A binder for this site had to reconcile two kinds of chemistry: exposed strand edges lined with both acidic and basic side chains, and hydrophobic patches on the neighbouring loops. The target was a LIM zinc-binding domain-containing protein from Gamasina, and the starting design was an 81-residue minibinder. All structures and effects on binding described here were predicted by computation, and none was measured experimentally.

Target sequence: MNDTCPGCKKKVSGQTVTALKRNWHPPCFVCKKCAQSLLGKDEFMEQQNQPYCKECYHNTFSPKCAKCNEAIKEKCVTAMDKTWHPEHFQCAKCSKPIDVCSKLKIAQSKPYHNECECEVA

Starting design: NIQLLINELYKRFLKFQDKINDMIKKKYNEENKDDVPIREKIGYEEFKKLLLKKIDKEDSEEEAIEKFEEIKEEYKKKILP

The predicted pose of the binder on its target:
Amino acid sequence: MNDTCPGCKKKVSGQTVTALKRNWHPPCFVCKKCAQSLLGKDEFMEQQNQPYCKECYHNTFSPKCAKCNEAIKEKCVTAMDKTWHPEHFQCAKCSKPIDVCSKLKIAQSKPYHNECECEVA
Amino acid sequence: NIQLLINELYKRFLKFQDKINDMIKKKYNEENKDDVPIREKIGYEEFKKLLLKKIDKEDSEEEAIEKFEEIKEEYKKKILP
């Protein structure tokens, strides 16, 4: 396709790395955010055809937990127009997590387990 | 090359996940319900874990896509009543 290295915008010749449907000079294949080399990495991420190391990808693009403000890498709960680590989306009465399979009650902008659990505890 | 496939399937999964969650949100708005729905989304690491549990190193691209479709269906069943 395009024989220009996306990193330096110069024609690619010699040894190349093929990634993201483009050919890169090996020294140009780096994380867009931190410039860490991605050569020999088992894992790299992509956003808008730009490469990222896994850490920078998550810190930049993954949703942030509304309680701890850290990137959510695995499962997240979307509730109350925010995102949360599952262990941080907690009942306001008992402070235990609210499972997505459990019934949810919202009162005064706070989440609660089903009324039976919150009312009894 | 397996990483490239994982990245491509993850991008497709994000679009699917967004579509399902938009359907749920639209239903809530139309019904004007007081309860805010809990919606589970899975991030890259969980998606990768689920995909790698299903695919084998020797799978063709077509076989991997079939297993990816299973993940989509499992997510849909968990999220939609």
């Amino acid at each position: 396709m395009n024989d220009t290295c996306p990193g330096c915008k110069k024609k690619v010749s010699g040894q190349t790395v093929t990634a993201l449907k483009r050919n890169w000079h090996p020294p140009c294949f780096v994380c867009k955010k931190c410039a860490q080399s991605l050569l020999g990495k088992d894992e790299f991420m992509e956003q808008q055809n730009q490469p990222y190391c896994k850490e920078c990808y998550h810190n930049t693009f993954s949703p942030k937990c509304a309680k701890c403000n850290e990137a959510i890498k695995e499962k997240c709960v979307t509730a109350m127009d925010k995102t949360w680590h599952p262990e941080h989306f907690q009942c306001a009465k008992c402070s235990k997590p609210i499972d997505v399979c459990s019934k949810l009650k919202i009162a005064q902008s706070k989440p609660y387990h089903n009324e039976c659990e919150c009312e009894v505890a | 090359n397996i990483q490239l496939l994982i990245n491509e399937l993850y991008k497709r999964f994000l679009k699917f996940q967004d579509k399902i969650n938009d359907m749920i949100k639209k239903k809530y708005n139309e019904e004007n319900k007081d309860d805010v729905p809990i919606r589970e989304k899975i991030g890259y690491e969980e998606f990768k874990k689920l995909l790698l549990k299903k695919i084998d190193k020797e799978d063709s691209e077509e076989e991997a896509i079939e297993k990816f479709e299973e993940i989509k269906e499992e997510y849909k069943k968990k999220i939609l009543p």

Mutations and residues belong to the binder unless identified as the target's.

The first candidate combined Y44E and E45Q in helix 2 and was predicted to bind far worse than the starting design. Tyr44 had rested against target Met45 and His58, while Glu45 had formed a salt bridge with target Lys54 and a hydrogen bond with target His58. The variant could not be placed reliably, suggesting that the ring, the charge or both helped anchor the helix.

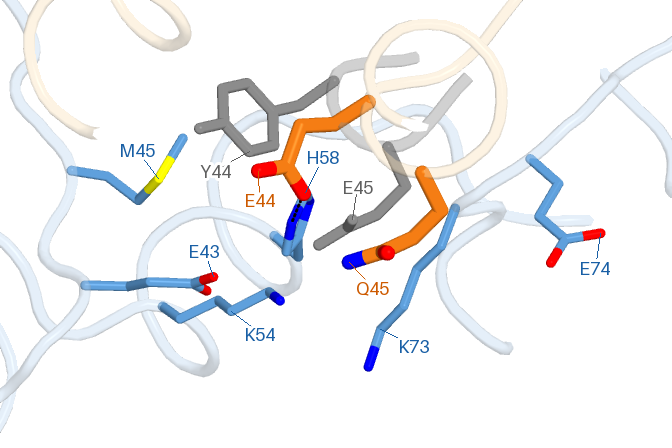
Y44E and E45Q are shown with old side chains in gray, new ones in orange, and target residues including Met45, Lys54 and His58 in blue. Here and below, any dashes link polar atoms that lie close in one sampled model; the text counts only contacts that most of the models share.

With D35P and K41T, the modelled interface improved greatly, and this candidate became the current lead. Asp35, in a loop, had only grazed target Leu104, whereas Pro35 packed against target Leu104 and Ile106. On the binder's strand, Thr41 kept the backbone pairing with target Cys76 and added a hydrogen bond to target Thr78. A nonpolar ring plausibly suited the aliphatic patch better than a carboxylate, and threonine generally favors strands, so either mutation could have contributed.

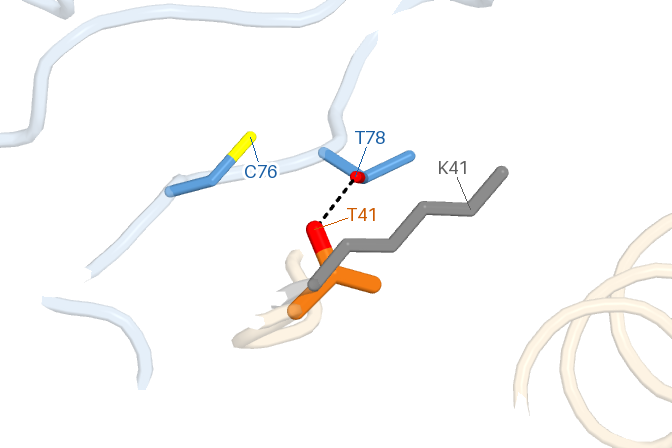
K41T is shown beside target Cys76 and Thr78.

K11I with I38M came out behind the current lead in the prediction. In helix 1, Ile11 exchanged a salt bridge with target Glu46 for contact with target Gln47. Loop residue Ile38 had sat among target Ala79, Phe89, Ile98, Val100 and Leu104, and methionine additionally reached target Val77 and Ser102. The lost charge pair or methionine's flexibility may have outweighed that wider reach.

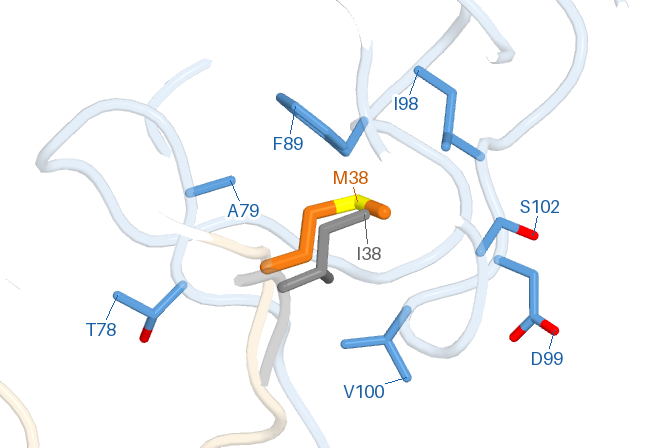
I38M is shown among target residues including Ala79, Phe89, Ile98 and Val100.

For K11W with E46K, predicted binding was much weaker. Trp11 gave up the salt bridge to target Glu46 and scarcely reached target Gln47. In helix 2, the binder's own Glu46 had lain against target Glu74 and Lys75, but lysine retained only the former contact, perhaps because the two lysines repelled each other.

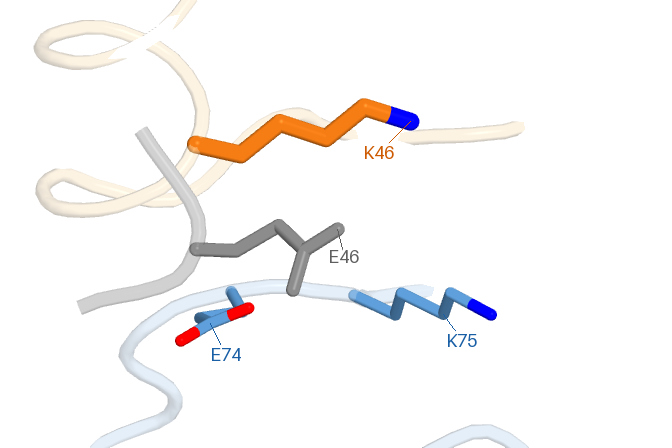
E46K is shown with target Glu74 and Lys75.

E40N and Y44F together were predicted to weaken binding greatly, and no dependable bound arrangement emerged. Strand residue Glu40 had made only marginal contacts in the current lead. Tyr44, however, had hydrogen-bonded to target Glu43 besides touching target Met45 and His58. Removal of its hydroxyl was a plausible cause, although asparagine could also have destabilized the strand.

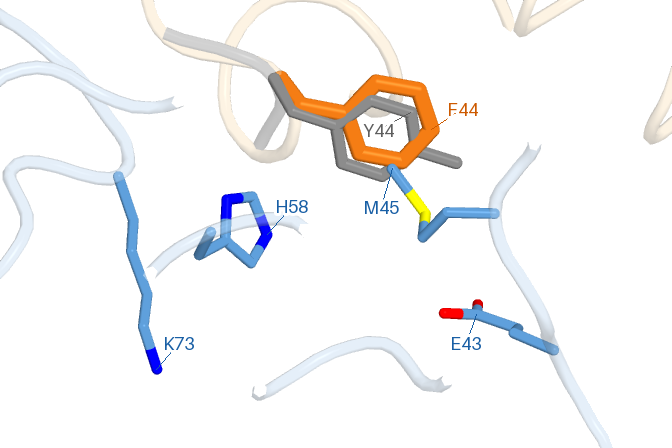
Y44F is shown with target Glu43, Met45, His58 and Lys73.

The candidate carrying K25L and R39K was predicted to bind worse. Leu25 in helix 1 lost a salt bridge to target Asp81 and found no steady replacement. On the strand, Lys39 preserved the backbone pairing with target Thr78 but not arginine's packing against it. The binder also shifted, separating Pro35 from target Ile106 and breaking hydrogen bonds from Thr41 and Gly43 to the target.

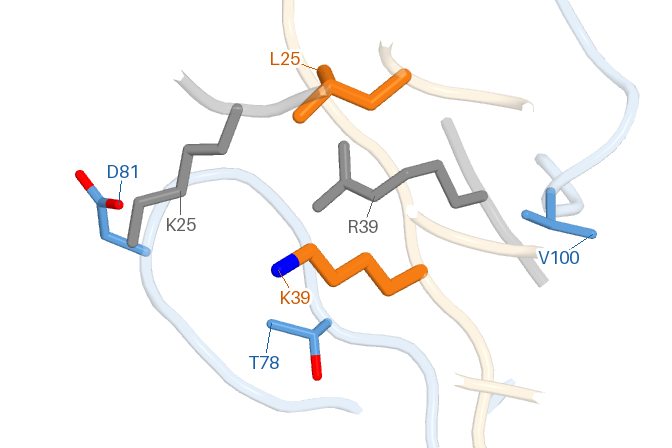
R39K and K25L are shown with target Thr78, Asp81 and Val100.

When R39Q, E45K and E46Q were introduced, the modelled interface deteriorated sharply. No reliable placement remained for residues that had engaged target Thr78, Lys54 and the stretch from target Lys73 to Lys75. Putting lysine where Glu45 had paired with target Lys54 could have turned attraction into repulsion, though its effect was not separated from the others.

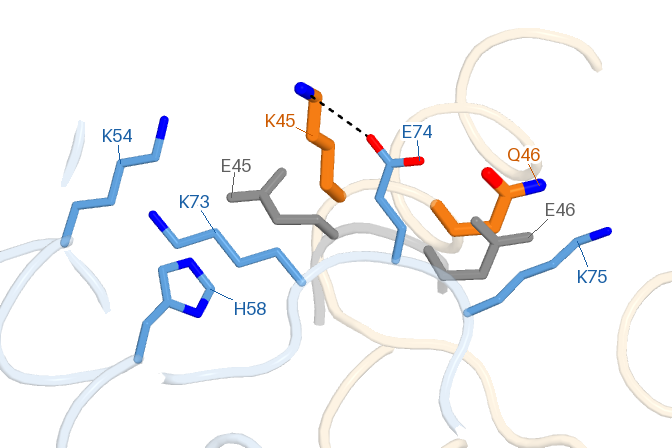
E45K and E46Q are shown near target residues including Lys54, Lys73, Glu74 and Lys75.

E40Y with E46D came out far behind in the prediction. The local contacts did not explain this well: Tyr40 packed more fully against target Lys75 and Val100, and Asp46 gained a salt bridge to target Lys75, albeit near the like charge of target Glu74. The cost may have come from a shift of the binder, which parted Lys11 from target Glu46 and Pro35 from target Ile106.

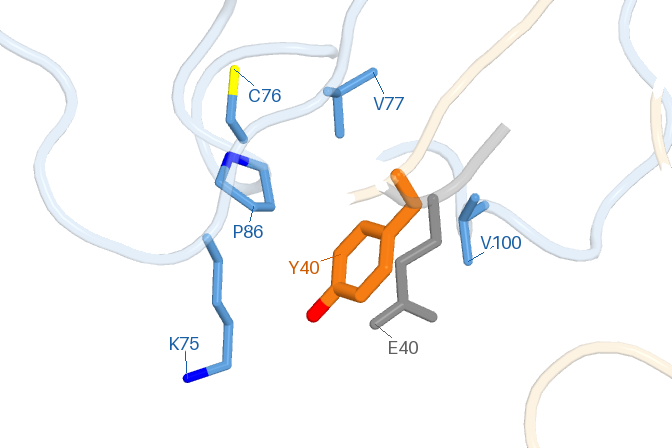
E40Y is shown with target Lys75, Cys76, Val77, Pro86 and Val100.

Predicted binding was much weaker with I38L and E46Q. Leu38 stayed in the hydrophobic patch, gaining target Val77 and losing target Leu104, and Gln46 still lay against target Glu74 and Lys75. These modest changes did not account for so large an effect, although altered branching at position 38 or the missing charge at 46 may have mattered.

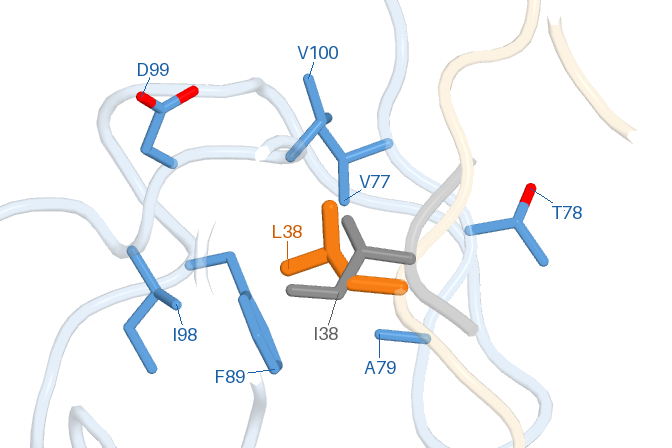
I38L is shown among target residues including Val77, Phe89, Ile98 and Val100.

Q3L and T41Y left predicted binding essentially unchanged, and neither was carried forward. Leu3 in helix 1 still touched target Glu43 but lost glutamine's hydrogen bond to the backbone of target Phe44. Tyr41 maintained the strand pairing and traded a hydrogen bond to target Thr78 for broad packing that reached target Pro63, Val77 and Thr83. Gains and losses may have cancelled.

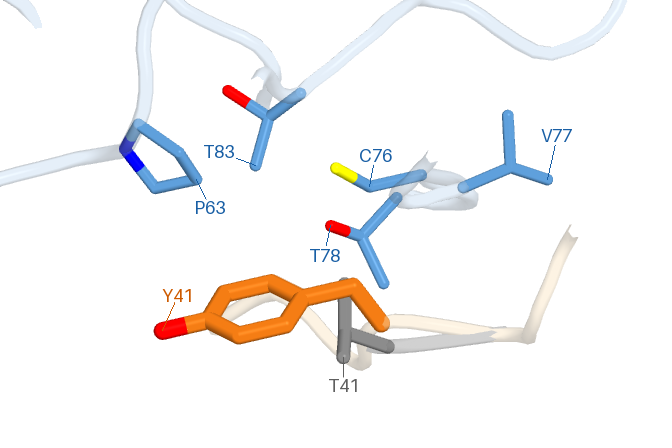
T41Y is shown with target Pro63, Cys76, Val77, Thr78 and Thr83.

The pair E45Y and E46Y was predicted to weaken binding. Tyr45 lay against target Lys54, His58 and Lys73 but could not form the salt bridge, and Tyr46 kept only target Lys75. Backbone hydrogen bonds to target Lys73 and Glu74 also disappeared, suggesting that the bulky rings displaced the start of helix 2.

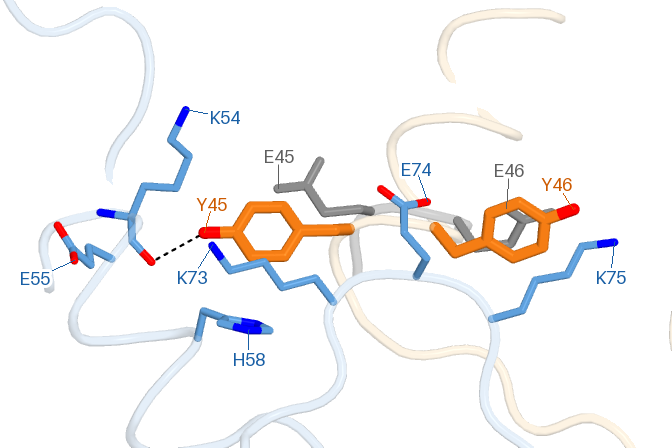
E45Y and E46Y are shown near target residues including Lys54, His58, Lys73 and Lys75.

A candidate with P35A and T41Y was predicted to bind far worse, and its position on the target was uncertain. Because T41Y had been tolerated alongside Q3L, the likelier cause was the loss of Pro35. Alanine offers less surface to target Leu104 and Ile106 and would restrain the loop less.

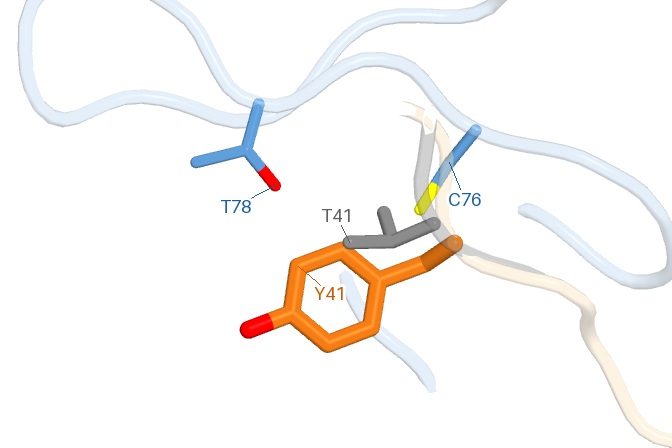
T41Y is shown beside target Cys76 and Thr78.

With Q3M and E45K, the modelled interface deteriorated. Met3 lost the hydrogen bond to the backbone of target Phe44. Lys45 kept its backbone bond to target Lys73 but forfeited the salt bridge to target Lys54. The charge reversal was thus compatible with a bound model, although either missing polar interaction could have carried a cost.

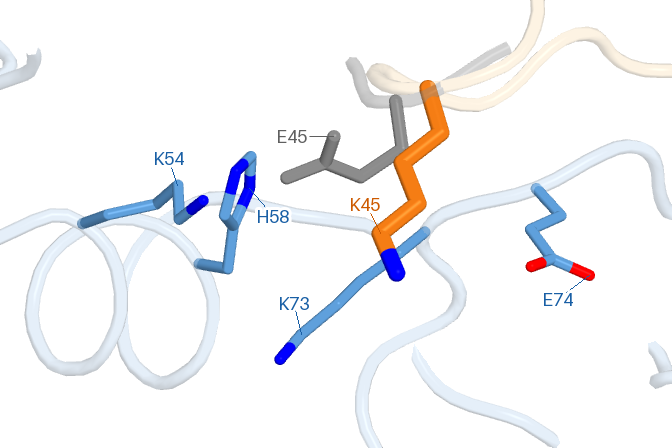
E45K is shown with target Lys54, His58, Lys73 and Glu74.

The combination of N7Q, I38V and E40P came out ahead in the prediction and became the current lead. In helix 1, the longer Gln7 kept the hydrogen bond to the backbone of target Phe44, added one to that of target Glu46, and touched target Met45. Val38 remained against target Phe89, Ile98 and Val100 while forming backbone hydrogen bonds with target Cys101 and Ser102, possibly because a smaller side chain let the loop approach. Pro40 settled against target Val100, which glutamate had only brushed. The three contributions could not be separated.

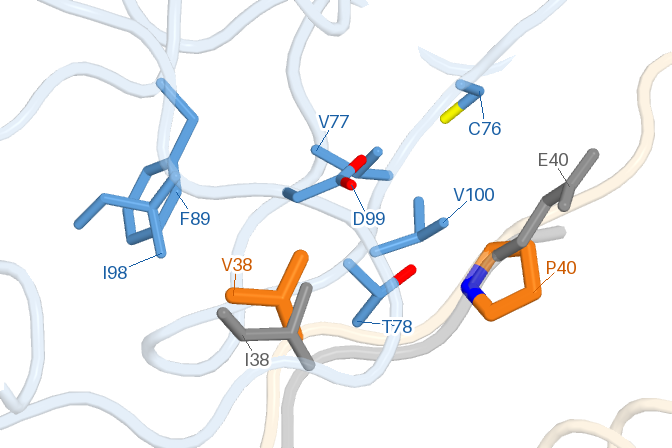
I38V and E40P are shown among target residues including Val77, Phe89, Ile98 and Val100.

V38N with E46V was predicted to weaken binding severely, leaving no trustworthy model of the complex. Asparagine offered a polar amide to the hydrophobic patch that had held Val38, which was probably unfavorable. Replacing Glu46 also removed an acid next to target Lys75.

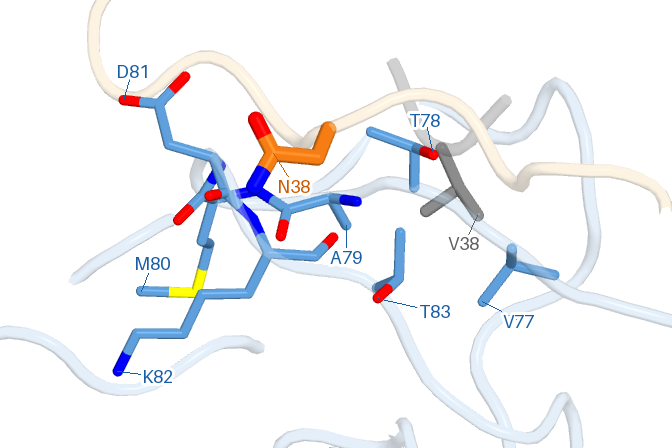
V38N is laid onto the earlier design's pose, near target residues including Val77, Thr78, Ala79 and Met80.

G43L and K49R were predicted to strengthen binding, and both passed into the current lead. Gly43, in the loop before helix 2, had by then no steady target contact. Leu43 nestled against target Pro63, Ile72, Lys73, Glu74 and Cys76 and restored a backbone hydrogen bond with target Glu74. In helix 2, Arg49 lost lysine's salt bridge to target Glu74 and made no lasting contact, while Thr41 lost its hydrogen bond to target Thr78. The leucine's new packing was therefore the more plausible source of the gain.

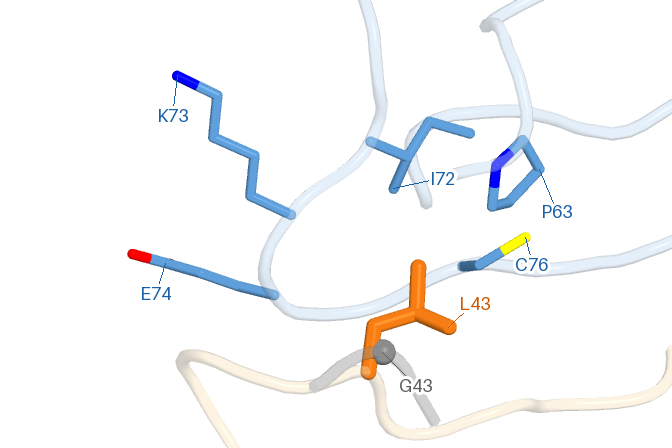
G43L is shown with target Pro63, Ile72, Lys73, Glu74 and Cys76.

Y10I, K11E and L43R together came out far behind in the prediction, with no reliable placement on the target. Tyr10 in helix 1 had merely skimmed target Tyr57, so the other mutations seemed likelier causes. Glu11 would face the like charge of target Glu46, and Arg43 would bring a charge to the nonpolar surface of target Pro63 and Ile72.

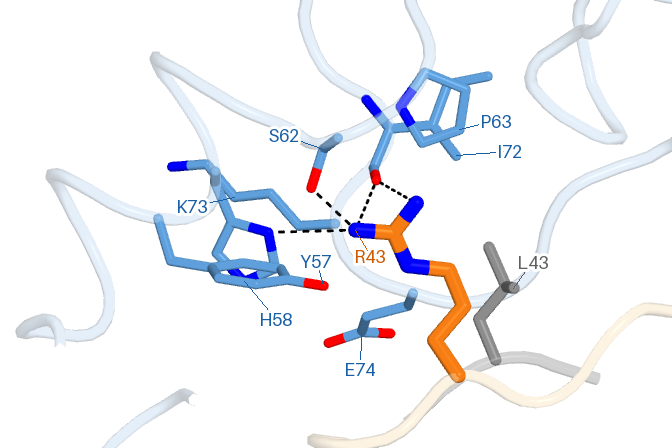
L43R is shown near target residues including Pro63, Ile72, Lys73 and Glu74.

The best design overall carried N7Q, D35P, I38V, E40P, K41T, G43L and K49R, and was predicted to bind far better than the starting design.

Final design: NIQLLIQELYKRFLKFQDKINDMIKKKYNEENKDPVPVRPTILYEEFKRLLLKKIDKEDSEEEAIEKFEEIKEEYKKKILP

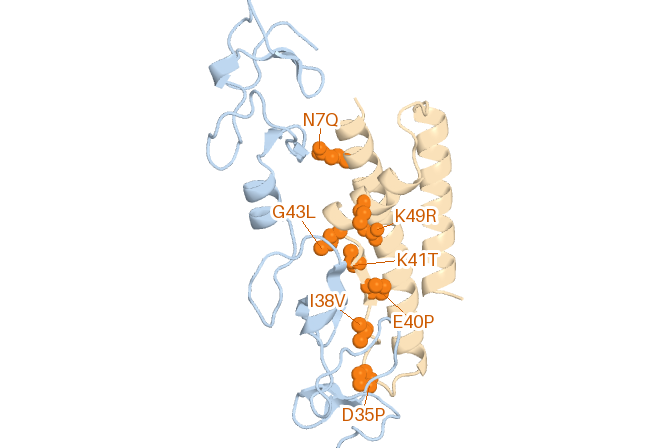
The whole final complex is shown with the target in pale blue, the binder in pale orange, and side chains that differ from the start as orange spheres.

Because mutations were always made in groups, the preferences of individual positions remained inferences. The predictions favored a binder whose backbone, at positions 39, 41, 43 and 45, paired with the target between its Lys73 and Thr78, supported by nonpolar side chains. These were proline at 35 against target Leu104 and Ile106, a small β-branched residue at 38 against target Phe89 and Ile98, proline at 40 against target Val100, and leucine at 43 against target Pro63 and Ile72. Position 41 appeared to accept either threonine or tyrosine.

Around this core, the predictions favored glutamines at 3 and 7 bonding to the target backbone, Lys11 opposite target Glu46, Arg39 over target Thr78, Tyr44 between target Glu43, Met45 and His58, Glu45 opposite target Lys54, and the binder's Glu46 beside target Lys75. They disfavored candidates that broke the charge pairs at 11 or 45, replaced Pro35, Tyr44 or the binder's Glu46, or put polar side chains at 38 or 43.